Reworking a minibinder for a four-helix bundle copper-binding protein

The target is a four-helix bundle copper-binding protein from the bacterial phylum Verrucomicrobiota, and the binder is a 93-residue helical minibinder.

Target sequence: MWPPKFSDCIEACNTARRRCERLVTTALAQPDVNVVAATIAIARDCSRIATLTTQLLERGSKYAYPLCDLCAHACEELAKACDKHADIEAFSRCGEACRKCAQECGKLAKMKKPAKR

Starting binder sequence: MSEEERRAEELRRRLARLVEELIGESVQRNLKEIIFALDPEDLQLLANAIEGMVRRRRANRGKRELSLRIARESDDPEVRRRARRRYERLRRQ

This is the structural model for those sequences.
């Protein structure tokens, strides 16, 4: 059974992943995809890391903690990219989810549990 | 060793080097452990993300270095000010 603190992080990562998918779909429908192409790339990377983070947390892997640190950085990068296009609702919502995800992942990374054993 | 296992081994070594560009020493050590523990499918997910992050960090560093040089060396005070503002913006990314 996971500690309650894992539940918040898992939920935040899942929300961020879903918002990344919505962002990519919306971005590909923009009149000039080149304007948002960099944000699409960041969103796909963030989605991949968030997916792996939830899997490791759910498995109880000790490797979840160092991955949370990477996930927080990835989410911060995406949130900044989303701010550039905040007039588009899917980007604004994705940025909000990413900031929450970075916060929750950062909490777990700061718990300083051993990476091994 | 199969061809797939050889490719995965090569990828693990490359990622271990790239991780050194992302975060501090202790976290780098932990991520290197993850790189060598993951199944190939999970490894590829992580690899795509790490490579993207490193590429973007390198590009940002290049832009910051250029902006800083312009802010120091331009003869035009307005160009220097704009370059300094750009530098500060890039630092926050």
């Amino acid at each position: 059974m996971w500690p309650p603190k894992f539940s918040d992080c898992i939920e935040a990562c899942n929300t961020a992943r879903r918002r990344c998918e919505r962002l990519v779909t919306t971005a590909l429908a923009q009149p000039d995809v080149n304007v948002v192409a960099a944000t699409i790339a960041i969103a796909r990377d963030c989605s991949r890391i968030a997916t792996l983070t939830t899997q490791l947390l759910e498995r109880g892997s000790k490797y979840a903690y160092p991955l949370c640190d990477l996930c927080a950085h990835a989410c911060e990068e995406l949130a900044k990219a989303c701010d550039k296009h905040a007039d588009i609702e899917a980007f604004s919502r994705c940025g909000e989810a990413c900031r929450k995800c970075a916060q929750e992942c950062g909490k777990l990374a700061k718990m300083k549990k051993p990476a091994k054993r | 060793m199969s061809e797939e296992e050889r490719r995965a081994e090569e990828l693990r070594r490359r990622l271990a080097r790239l991780v050194e560009e992302l975060i501090g020493e202790s976290v780098q050590r932990n991520l290197k452990e993850i790189i060598f523990a993951l199944d190939p499918e999970d490894l590829q997910l992580l690899a795509n993300a790490i490579e993207g992050m490193v590429r973007r960090r390198r590009a940002n560093r290049g832009k910051r270095e250029l902006s800083l040089r312009i802010a120091r060396e331009s003869d035009d005070p307005e160009v220097r000010r704009r370059a300094r503002r750009r530098y500060e913006r890039l630092r926050r990314q």

Every structure and every binding effect described here was computed, and none was measured in a laboratory.

The site lies on the helices of the target and mixes greasy and charged residues. In the starting model, helix 2 of the binder covered one side of it: binder V27 touched target D69, N30 touched P66, and E33, I34 and A37 gathered around target Y63, with I34 also reaching P66 and L67. Helix 3 of the binder covered the other side. There, D42 lay against target L52 and formed a salt bridge with R59, L45 and N48 met R48, A49 met D45 and I49, and M53 met L70, H73 and A74. Binder R56 touched target I42 and formed salt bridges with D45 and E77. Each trial below altered the running best, which at the outset was the starting design.

Trial 1 made the mutation A37F, in helix 2 of the binder. Predicted binding was essentially unchanged, and the starting design remained the running best. Both the small A37 and the large aromatic F37 rested against target Y63. Nearby, binder S26 gained an H-bond to D69 and V27 reached H73, while E33 lost its contact with Y63 and M53 its contact with H73. The added ring may have brought little because it met the same single residue, with losses elsewhere offsetting the gains.

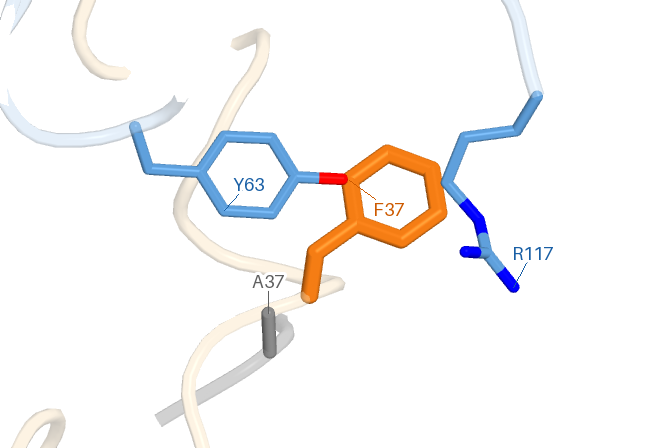
Close-up of A37F, with the old side chain in gray, the new one in orange and target residues Y63 and R117 in blue. Only one of the repeated predictions is pictured each time, with dashes for its possible hydrogen bonds; a bond that most other predictions lack is treated as absent in the text.

Trial 2 made the mutation L22Q, in a loop of the binder. The variant was predicted to bind worse, so the starting design was kept. L22 had made only a light contact with target L70, and Q22 made no lasting contact with the target at all. Binder Q93 did pick up a contact with target K84, but that did not rescue the prediction. A plausible reason is that a polar side chain is a poorer neighbor for a leucine than another leucine is.

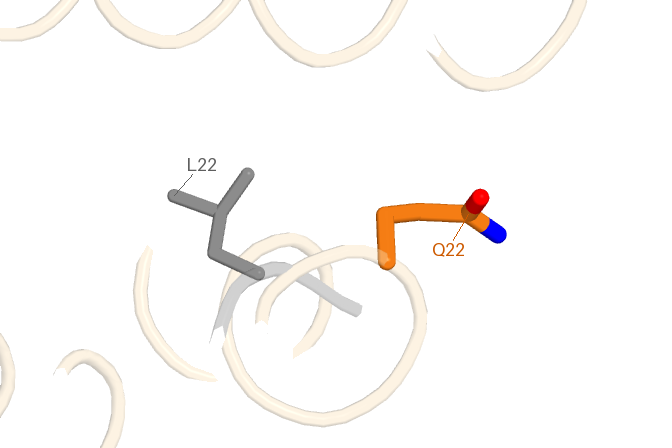
Close-up of L22Q, with the old binder laid onto the new pose and no target residue close enough to be drawn.

Trial 3 combined three mutations, V27H and N30F in helix 2 and R56Y in helix 3. The trio was strongly disfavored by the calculation, and the starting design stayed in place. Before the change, V27 lay against target D69, N30 against P66, and R56 beside I42 with salt bridges to D45 and E77. Afterward the model could not place the binder reliably, so there were no new contacts to interpret. R56Y removed a positive charge facing two acids, which may have hurt, but the three changes came together and the blame cannot be divided.

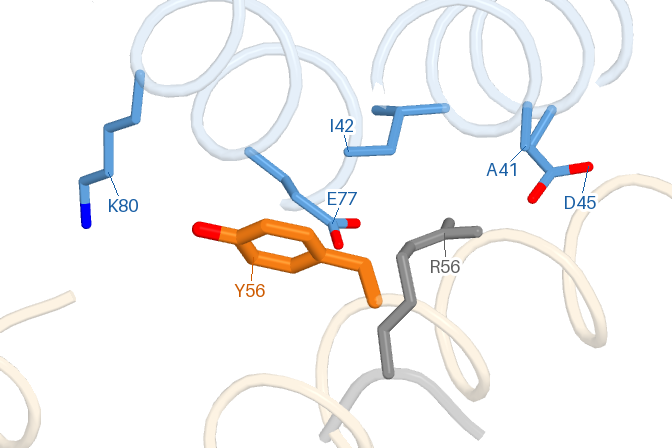
Close-up of R56Y, with the variant laid onto the earlier design's pose and target residues A41, I42, D45, E77 and K80 drawn.

Trial 4 made the mutation Q93E, at the last residue of the binder. It came out level with the starting design in the prediction, so nothing was carried forward. Q93 had only grazed target K80 and K84, whereas E93 formed a salt bridge with K84, as opposite charges can. The surrounding shifts were the same as with A37F: S26 and V27 gained contacts with D69 and H73, and E33 and M53 lost theirs with Y63 and H73. Perhaps a charge pair at the chain end adds little, since such ends are often mobile and exposed to water.

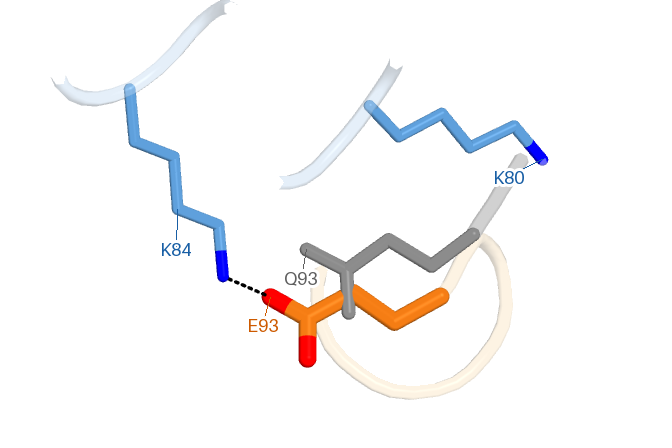
Close-up of Q93E, with target residues K80 and K84 drawn.

Trial 5 made the mutation E33V, in helix 2. The calculation saw no real difference, and the starting design remained the running best. E33 had rested against target Y63, and V33 did the same. Once more S26 gained its H-bond to D69 and V27 a contact with H73, while M53 let go of H73. Swapping an acid for a small greasy side chain kept the one direct contact, which may be why the prediction hardly moved.

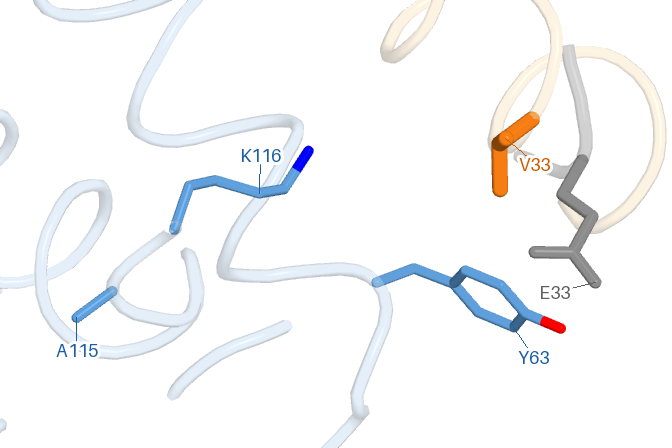
Close-up of E33V, with target residues Y63, A115 and K116 drawn.

Trial 6 made the mutation I50F, in helix 3. Predicted binding was reduced by a large margin, and the starting design was retained. I50 had made just a slight contact with target L70. With F50, the calculation gave no dependable placement of the binder, so its new surroundings cannot be described. Both residues are greasy, so polarity is not the issue; the bulk of the aromatic ring may be.

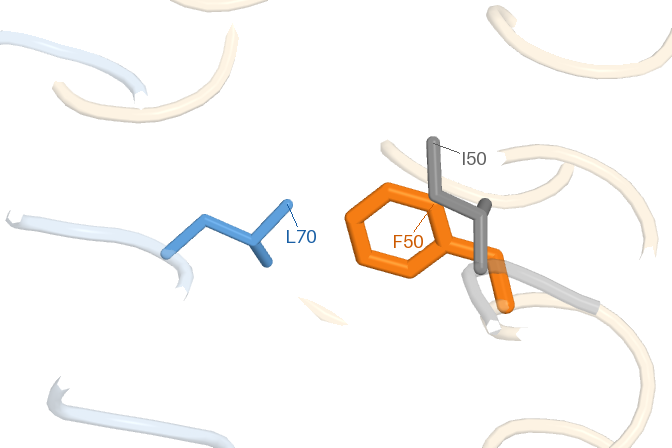
Close-up of I50F, with target residue L70 drawn.

Trial 7 combined L31A in helix 2 with G52M and M53L in helix 3. This set fell far behind in the prediction, and the starting design was kept. L31 had lightly touched target P66, G52 had sat at the edge of D45, and M53 had lain against L70, H73 and A74. No trustworthy arrangement emerged for the variant. The mutations shrank one side chain, enlarged a second and reshaped a third, and this trial cannot say which of them did the damage.

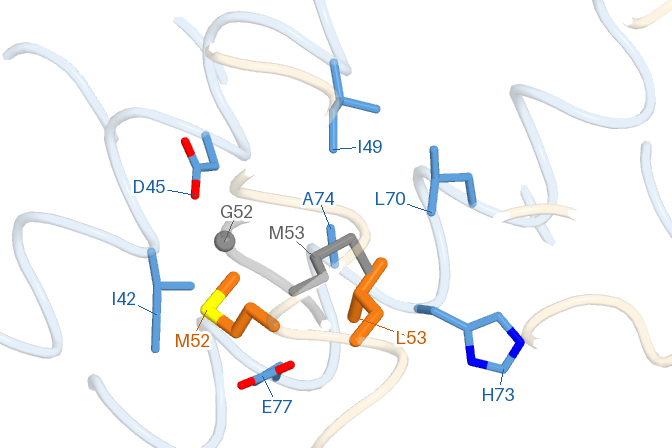
Close-up of G52M and M53L, with target residues I42, D45, I49, L70, H73, A74 and E77 drawn.

Trial 8 combined L46M, I50M and G52V, all in helix 3. The combination was predicted to bind far worse, leaving the starting design as the running best. L46 had brushed target L52, L67 and L70, I50 had brushed L70, and G52 had brushed D45. The variant's position on the target could not be predicted with any assurance. Methionine is greasy like leucine and isoleucine, so a loss of greasy character does not explain the result, and the three mutations cannot be separated.

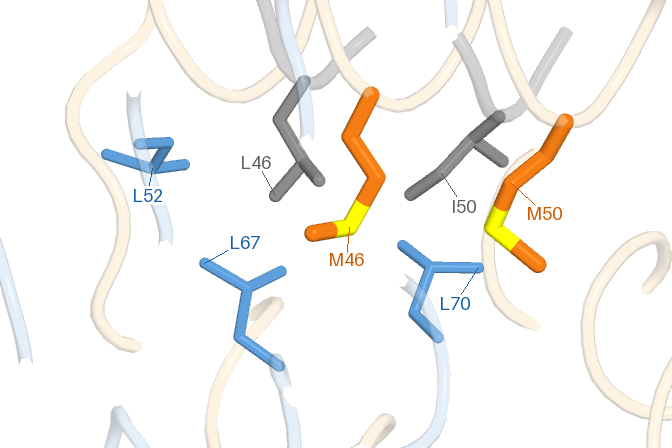
Close-up of L46M and I50M, with target residues L52, L67 and L70 drawn.

Trial 9 made the mutation E33D, in helix 2. Predicted binding held steady, and the starting design was not replaced. Aspartate keeps the negative charge of glutamate on a shorter side chain, and D33 made a weaker contact with target Y63 than E33 had. S26 again gained an H-bond to D69. The modest change in contact fits the absence of any clear effect.

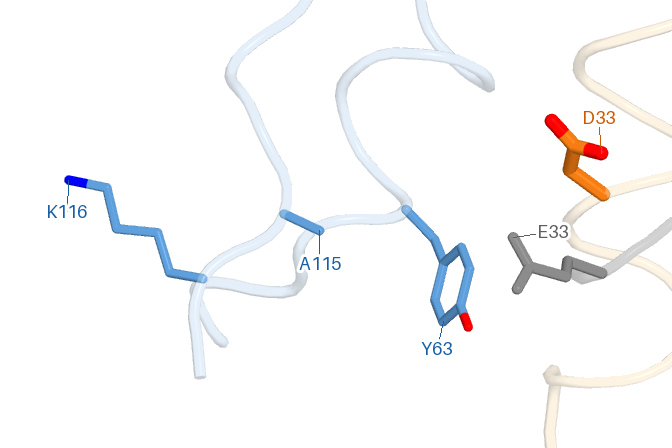
Close-up of E33D, with target residues Y63, A115 and K116 drawn.

Trial 10 made the mutation D42H, in helix 3. It came out behind in the prediction, and the starting design was kept. D42 had rested against target L52 while forming a salt bridge with R59. H42 still met L52 and kept an H-bond to R59, but the salt bridge was gone, and M53 also lost its contact with H73. The likely cost is the negative charge, which suits a positively charged arginine.

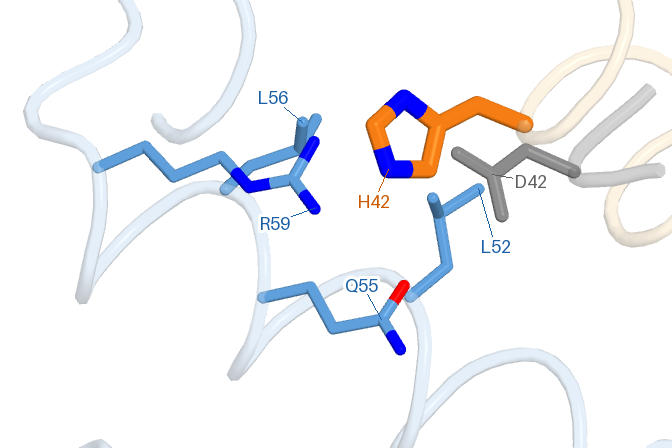
Close-up of D42H, with target residues L52, Q55, L56 and R59 drawn.

Trial 11 made the mutation L46E, in helix 3. It was expected to hurt binding severely, so the starting design stayed. L46 had sat close to three target leucines, L52, L67 and L70, though its contacts were light. With E46, the model lost any firm placement of the binder. A negative charge is poorly suited to a cluster of leucines, which probably accounts for much of the loss.

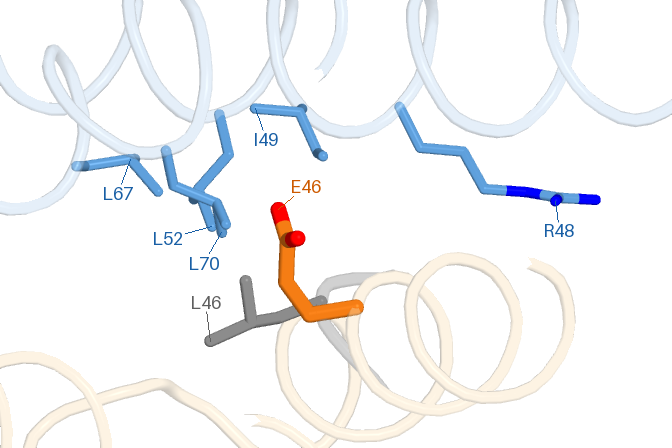
Close-up of L46E, with the variant laid onto the earlier design's pose and target residues R48, I49, L52, L67 and L70 drawn.

Trial 12 made the mutation R92Q, in helix 4. Predicted binding was about the same, and the starting design remained in place. R92 had formed an H-bond to target K80 through its backbone, while Q92 only skimmed K80. E33 also lost its contact with Y63. Since the original bond did not come from the arginine side chain, and arginine and K80 are both positive, that side chain may have had little to offer here.

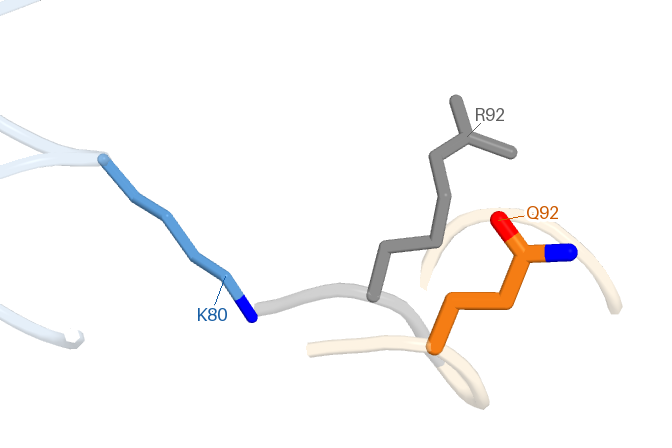
Close-up of R92Q, with target residue K80 drawn.

Trial 13 made the mutation L38A, in a loop of the binder. The calculation disfavored it heavily, and the starting design was retained. L38 had made only a faint contact with target L52, and for A38 no reliable placement was found. So slight a contact does not explain so large a loss. The bulk of the leucine may matter within the binder itself, but the contacts cannot show this.

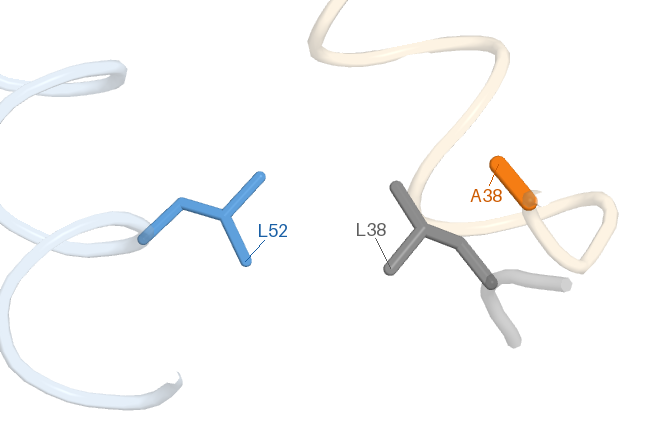
Close-up of L38A, with target residue L52 drawn.

Trial 14 made the mutation E33R, in helix 2. It neither helped nor hurt in the prediction, so the starting design was still the running best. E33 had lain against target Y63, and R33 touched it only lightly. Reversing the charge made no clear difference, which suggests that charge at this position counts for little.

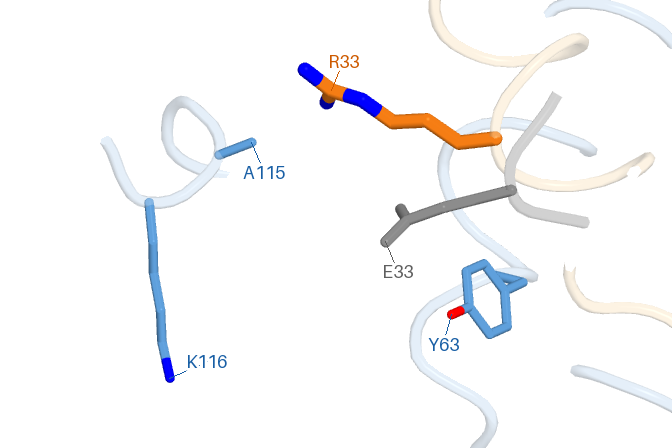
Close-up of E33R, with target residues Y63, A115 and K116 drawn.

Trial 15 made the mutation L45V, in helix 3. Predicted binding was improved, and the variant became the running best. L45 had rested against target R48 alone, whereas V45 met R48, I49 and L52. V27 also gained a contact with H73, while E33 lost its contact with Y63. Valine is smaller than leucine, and its more compact shape may sit better against this partly greasy patch.

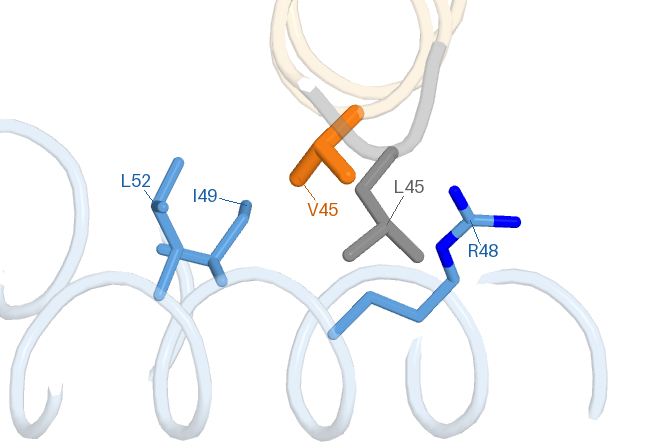
Close-up of L45V, with target residues R48, I49 and L52 drawn.

Trial 16 combined V27L, E33L and A37F, all in helix 2, on the design that already carried V45. The trio came out ahead in the prediction and was carried forward whole. Where V27 had met target D69 and H73, L27 met those two and L70. E33 had grazed Y63 and P66, and L33 lay more firmly against Y63. F37 rested against Y63, as A37 had. More greasy surface near L70 and Y63 may have helped, but the gain belongs to the set: A37F alone had been neutral in the starting design, and V27L and E33L were not tried singly.

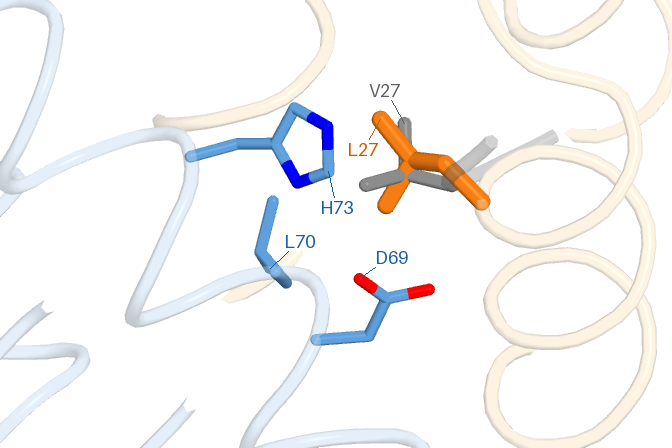
Close-up of V27L, with target residues D69, L70 and H73 drawn.

Trial 17 made the mutation F37N, in helix 2. The variant was predicted to bind better and became the running best. F37 had only rested against target Y63, while N37 kept that contact and added an H-bond to the same residue. The change had costs, since S26 lost its H-bond to D69 and L27 its contact with L70. Tyrosine has a polar hydroxyl as well as a ring, so a polar partner may use it more fully than phenylalanine can.

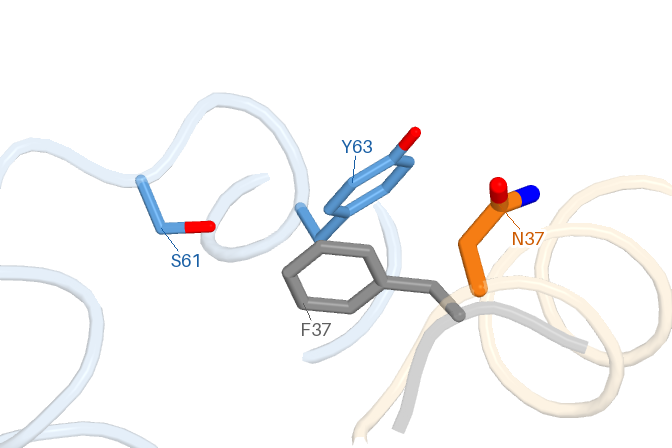
Close-up of F37N, with target residues S61 and Y63 drawn.

Trial 18 made the mutation L31A, in helix 2. Predicted binding was much reduced, and the design from trial 17 was kept. L31 had rested against target L70, but A31 held no lasting contact, and the whole binder shifted on the target. I23, L46 and A49 gained contacts with H73, L67 and D45, while L27, N30 and V45 lost theirs with H73, D69 and I49. The small alanine probably leaves L70 without a greasy partner.

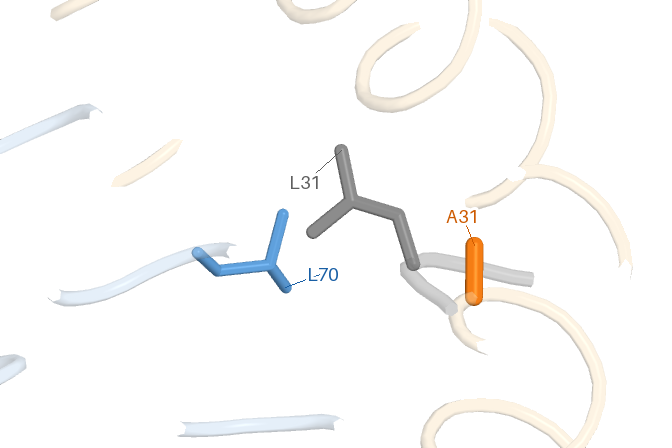
Close-up of L31A, with target residue L70 drawn.

The best design overall was therefore the one from trial 17, which differs from the start by V27L, E33L, A37N and L45V and is predicted to bind far better.

Final binder sequence: MSEEERRAEELRRRLARLVEELIGESLQRNLKLIIFNLDPEDLQVLANAIEGMVRRRRANRGKRELSLRIARESDDPEVRRRARRRYERLRRQ

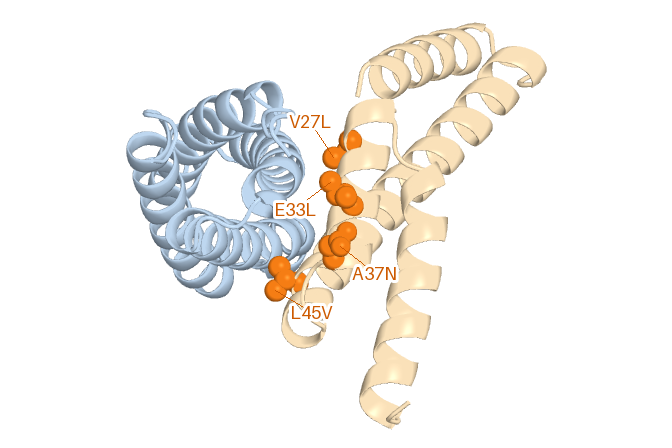
The whole final complex, with the target in pale blue, the binder in pale orange and the side chains that differ from the start as orange spheres.

The predictions favor a binder that covers the target's greasy strip with greasy side chains and places polar or charged ones only where they find a partner. In helix 2, position 31 needs a leucine against target L70, since cutting it to alanine alone was very costly. I34, never varied, lies against P66 and L67. Position 37 does best with asparagine, which both touches and H-bonds to Y63; alanine and phenylalanine were about equal there in the starting design. Leucines at 27 and 33 belong to a winning set, but their separate worth is unknown, and position 33 alone tolerated valine, aspartate and arginine.

In helix 3, position 45 favors valine over leucine, against target R48, I49 and L52. Position 42 favors aspartate over histidine near L52 and R59, although in the final model only the contact with L52 remains. R56 still touches I42 and pairs with E77, so a positive charge there looks sensible, though its only replacement came within a failed trio. Leucine at 46 and isoleucine at 50 are best left alone: a charge at 46 or a bulky ring at 50 was strongly disfavored. In the loops, L22 and L38 are also worth keeping, even though their contacts with the target are slight.

What to avoid is a charge among the target's leucines, the loss of greasy bulk at position 31 or 38, and like charges facing each other. Binder R29 still sits near target K112 in the final model, an untested spot that may be worth a change. Mutations at the rim, such as those at 92 and 93, are predicted to matter little.